The target is the tellurite resistance protein TerB from Bacteroidales, or possibly one domain of it: MIKQDFLLVQIEELAKKLAKLLKKKETPGSNTDTLADDCYKDIHLSLQEVQNATAEELTEKVPDWELLELLVKLMLADDRINTDRQQIEKAQQLLYFVQERDRTYSFDRIALAESIRSLLTE

The starting binder is a nanobody, numbered sequentially rather than by an antibody scheme: QVQLVESGGGLVQAGGSLRLSCAASGRTSSIIAMGWFRQAPGKERDIVAAITLRSGRTYYADSVKGRFTISRDNAKNTVYLQMNSLKPEDTAVYYCNAADPLSALNPGAGSWGQGTQVTVSS

The site is largely helical. Binder residues from CDR1, CDR2, CDR3 and the framework surround the target's Phe107, while CDR2 hydrogen-bonds to the target's Glu114. The binder's Leu105, in CDR3, lies against target residues Leu22, Lys73, Leu76 and Ala77. Every structure and binding outcome described here is computed, not measured.

The first trial puts histidine in place of the binder's Tyr59, in CDR2, and predicted affinity is essentially unchanged. The smaller ring keeps tyrosine's contacts with the target's Tyr105 and Ile110. The starting design remains the running best.

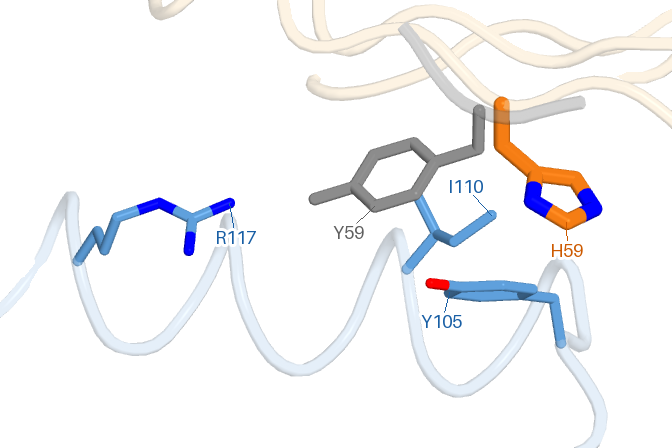
Histidine (orange) in place of Tyr59 (gray), with target residues Tyr105, Ile110 and Arg117 (blue). The close-ups each come from a single predicted structure, whose polar contacts are dashed; only those that persist from model to model count as bonds in the text.

Lysine in place of Ala50, also in CDR2, is predicted to impair binding severely. Like alanine, it touches the target's Phe107, and it adds a salt bridge to the target's Asp108. However, the pose shifts, and the binder's Ala33 loses the target's Phe107 and Ala111. Fitting a long, charged side chain beside the aromatic ring probably costs more than the salt bridge returns.

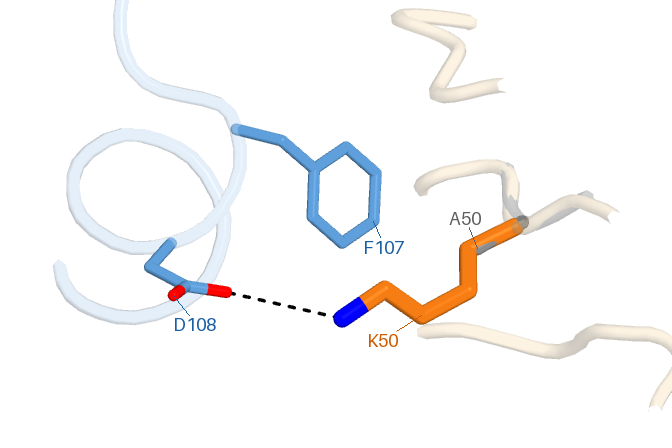
Lysine in place of Ala50 with target Phe107 and Asp108, the old binder overlaid on the new pose.

With valine in place of Ala98 in CDR3, the design ranks about level with the running best. Both side chains only graze the target's Phe107, so the extra carbons add little packing.

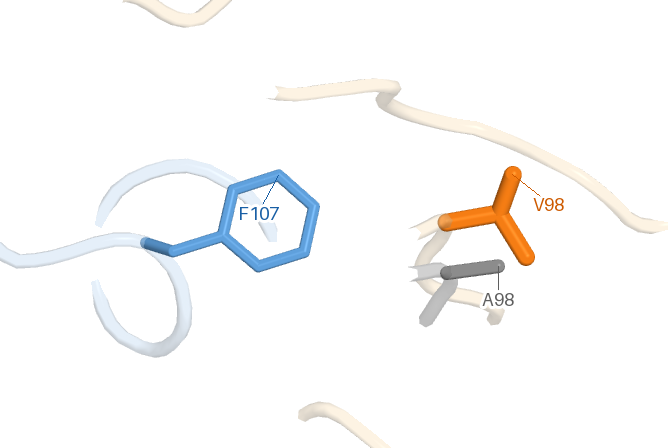
Valine in place of Ala98, with target Phe107.

Leucine in place of Thr52 in CDR2 is predicted to destabilize the complex. It still contacts the target's Glu114, but the binder's Arg54 and Ser55 lose their backbone hydrogen bonds to that residue. The larger side chain may hold the loop away from the helix.

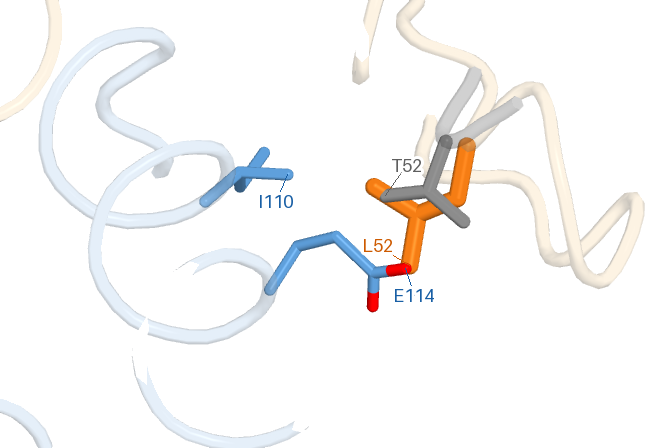
Leucine in place of Thr52, with target Ile110 and Glu114.

Aspartate in place of the binder's Gly108, in CDR3, leaves predicted affinity about the same. Glycine only brushes the target's Asp108, and the new side chain finds no lasting partner, which suggests a peripheral position.

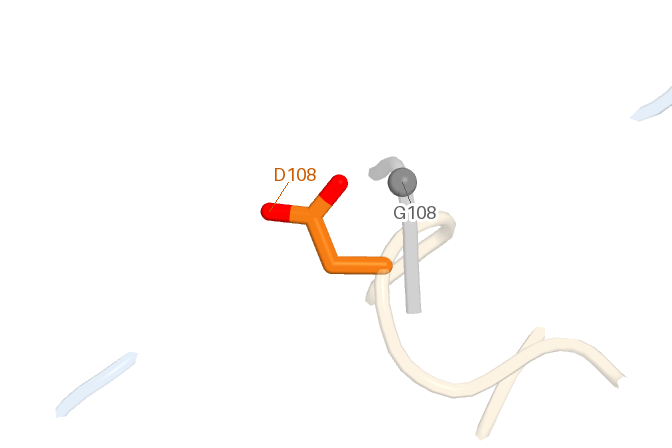
Aspartate in place of the binder's Gly108, with no target residue near enough to draw.

Isoleucine in place of Gly35 in CDR1 has little effect on the ranking. It turns a glancing contact with the target's Phe107 into real packing, but the pose moves and the binder's Ala33 loses the target's Phe107 and Ala111. The gains and losses may cancel.

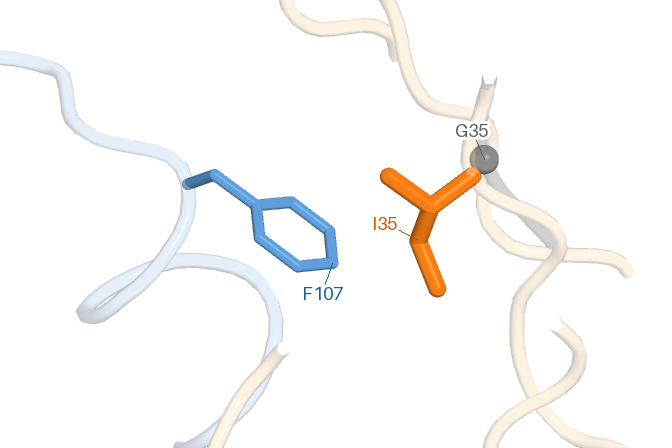
Isoleucine in place of Gly35 with target Phe107, the old binder overlaid on the new pose.

With tyrosine in place of Thr52, predicted affinity decreases sharply. The mutant cannot be placed reliably on the target, so its contacts are uncertain. Together with the leucine result, this suggests that there is little room beside the target's Glu114 for more than threonine.

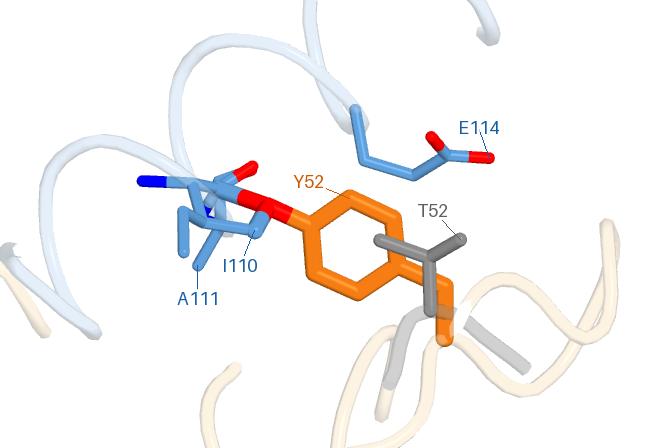
Tyrosine in place of Thr52, with target Ile110, Ala111 and Glu114.

Isoleucine in place of Arg57 in CDR2 is predicted to bind about as well as the running best. Arginine lies against the target's Arg117, bringing two positive charges together. Isoleucine removes that repulsion but also gives up most of the contact.

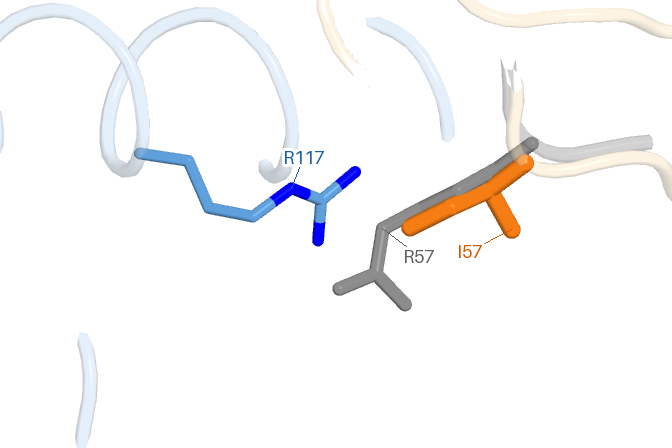
Isoleucine in place of Arg57, with target Arg117.

Lysine in place of Arg57 also ranks about the same. It keeps the charge but makes no persistent target contact, and the binder's Ser55 now meets the target's Arg117. Position 57 appears to contribute little overall. The starting design is still the running best.

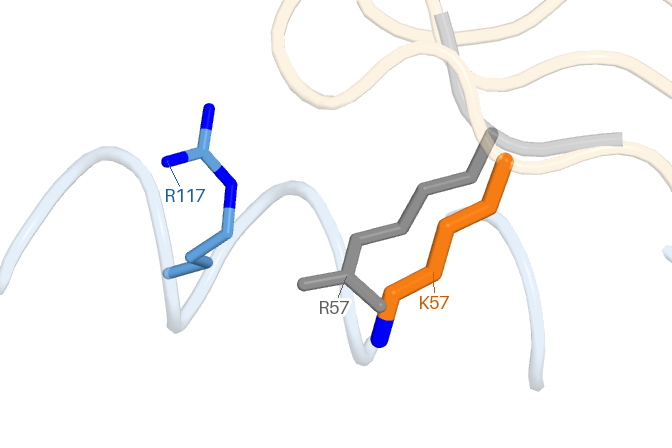
Lysine in place of Arg57, with target Arg117.

Histidine in place of Pro101 in CDR3 is predicted to improve binding. Proline scarcely reaches the target's Ser115, whereas histidine both packs against it and forms a hydrogen bond with it. A residue with more reach and hydrogen-bonding capacity plausibly suits this small polar partner. Meanwhile, the binder's Ile32 exchanges the target's Ala111 for Glu114. The design with His101 becomes the running best.

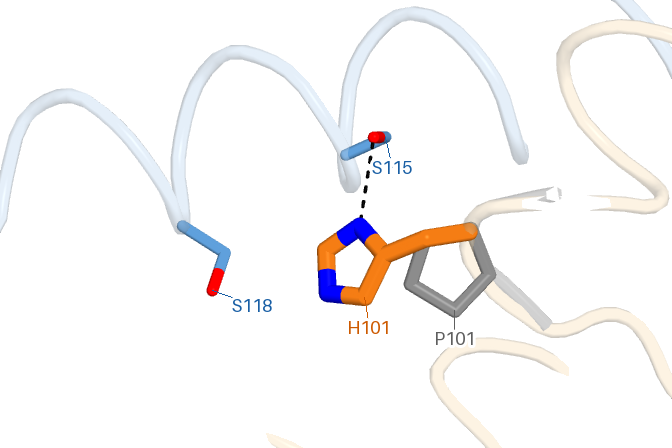
Histidine in place of Pro101, with target Ser115 and Ser118.

Glycine in place of Ala109 in CDR3 makes no appreciable difference to predicted affinity. Neither residue is in steady contact with the target, so removing the methyl group sacrifices no packing across the interface.

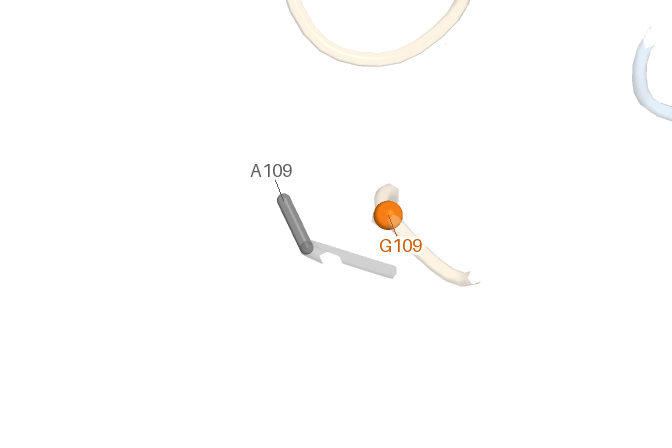
Glycine in place of Ala109, with no target residue near enough to draw.

Isoleucine in place of Leu102, also in CDR3, ranks alongside the running best. Leucine makes only marginal contact with the target's Leu22, and its isomer loses even that, at no evident cost.

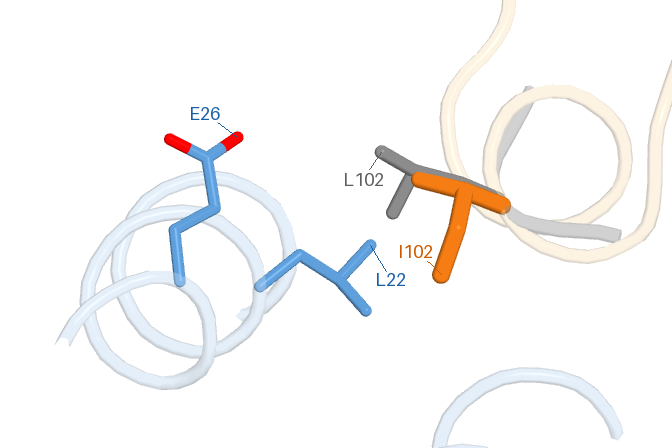
Isoleucine in place of Leu102, with target Leu22 and Glu26.

Proline in place of Ala33 in CDR1 ranks lower. It keeps alanine's contact with the target's Phe107 and adds Ala111, while the binder's Ser55 loses its backbone hydrogen bond to the target's Glu114. These contacts do not clearly explain the result. Proline's rigid backbone and lack of an amide hydrogen may suit this position poorly.

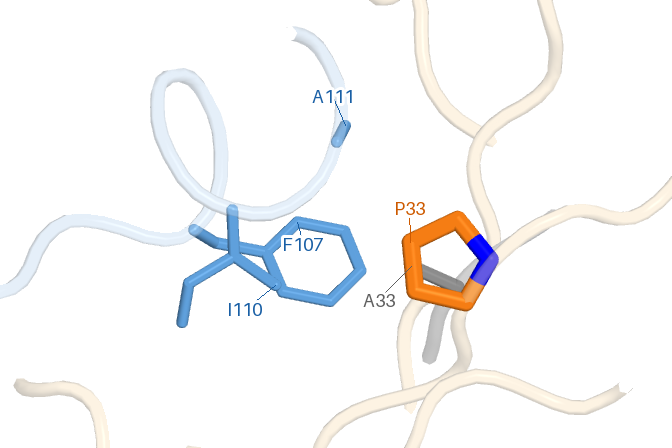
Proline in place of Ala33, with target Phe107, Ile110 and Ala111.

Glutamine in place of the binder's Leu105 is predicted to impair binding. It stays against the target's Leu22, Leu76 and Ala77 but loses Lys73, and new contacts from the binder's Asn106 and Pro107 do not compensate. A polar amide is probably a poor substitute for leucine on this mostly nonpolar patch.

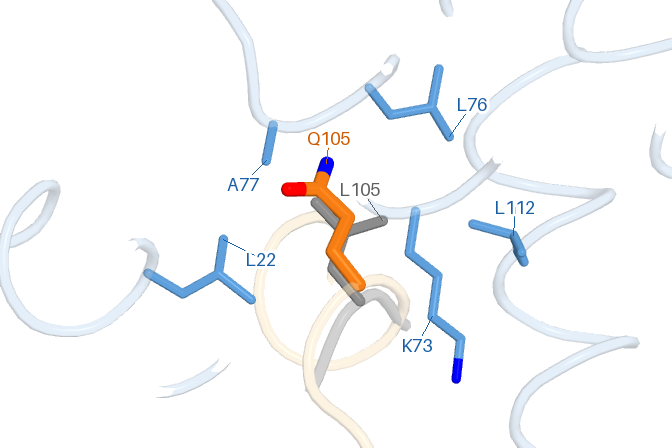
Glutamine in place of the binder's Leu105, with target Leu22, Lys73, Leu76, Ala77 and Leu112.

With phenylalanine in place of Met34 in CDR1, predicted affinity holds steady. Like methionine, it only skims the target's Phe107, so the added ring creates no substantial aromatic contact.

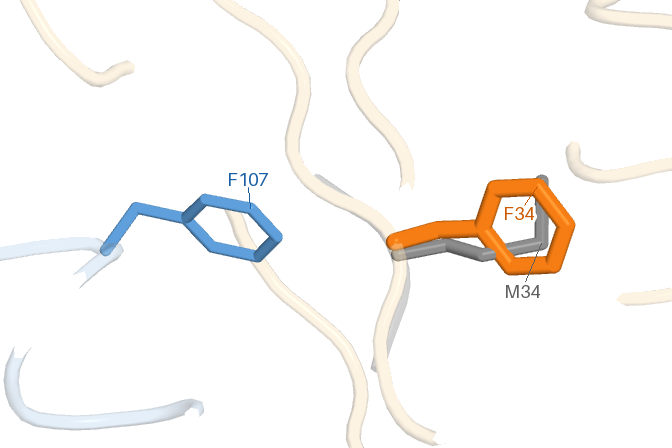
Phenylalanine in place of Met34, with target Phe107.

Leucine in place of Ala33 is predicted to stabilize the complex. It reaches the target's Ala111 as well as Phe107, and the pose shifts. The binder's Ile32 gains the target's Ser118, its Tyr59 gains the target's Ser106, and its Thr58 forms a backbone hydrogen bond with the target's Tyr105. Some contacts go, including the backbone bond from the binder's Ser55 to the target's Glu114. Proline touches the same two residues and loses the same bond, so the advantage probably lies in leucine filling the nonpolar space without constraining the backbone, or in the new pose. This mutation is carried forward.

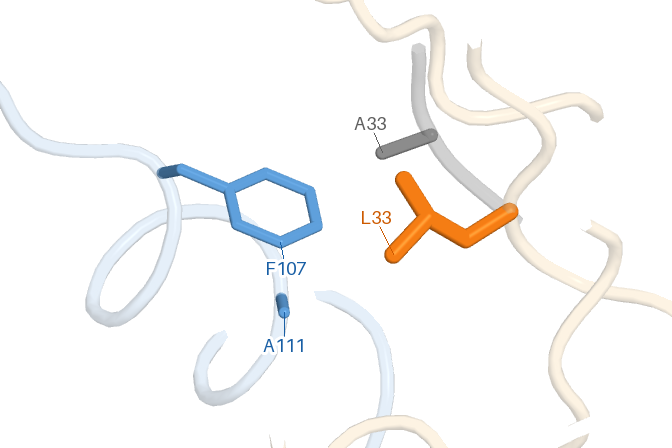
Leucine in place of Ala33, with target Phe107 and Ala111.

The best design overall combines His101 and Leu33, ranks far higher than the start and has a confidently predicted interface: QVQLVESGGGLVQAGGSLRLSCAASGRTSSIILMGWFRQAPGKERDIVAAITLRSGRTYYADSVKGRFTISRDNAKNTVYLQMNSLKPEDTAVYYCNAADHLSALNPGAGSWGQGTQVTVSS

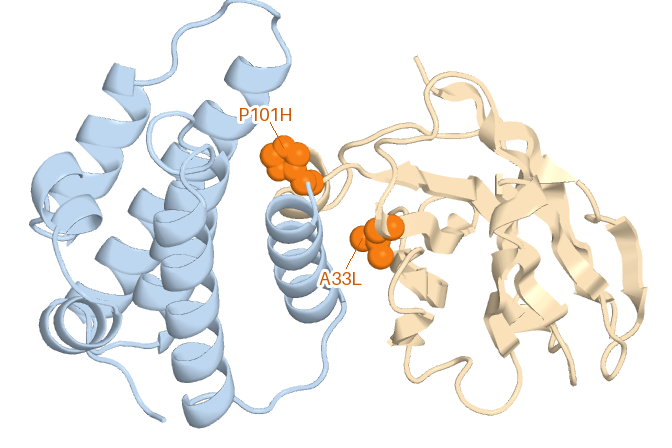
The final complex, with the target in pale blue, the binder in pale orange and the mutated side chains as orange spheres.

For this target, the predictions favor a nonpolar enclosure around its Phe107, formed by the binder's Leu33, Phe37, Ile47, Ala50 and Tyr59. Position 33 does best with leucine, which also covers the target's Ala111, and position 59 accepts either tyrosine or histidine. Along the adjoining helix, they favor a compact threonine at binder position 52, with Ser55 hydrogen-bonding to the target's Glu114, and histidine at 101 to pack and hydrogen-bond against the target's Ser115. Binder position 105 is best kept hydrophobic, as leucine, to meet the target's Leu22, Leu76 and Ala77.

The mutations tried at binder positions 34, 35, 57, 98, 102, 108 and 109 make little predicted difference. The predictions disfavor proline at 33, a polar amide at 105, bulky side chains at 52 and lysine at 50, even though that lysine gains a salt bridge.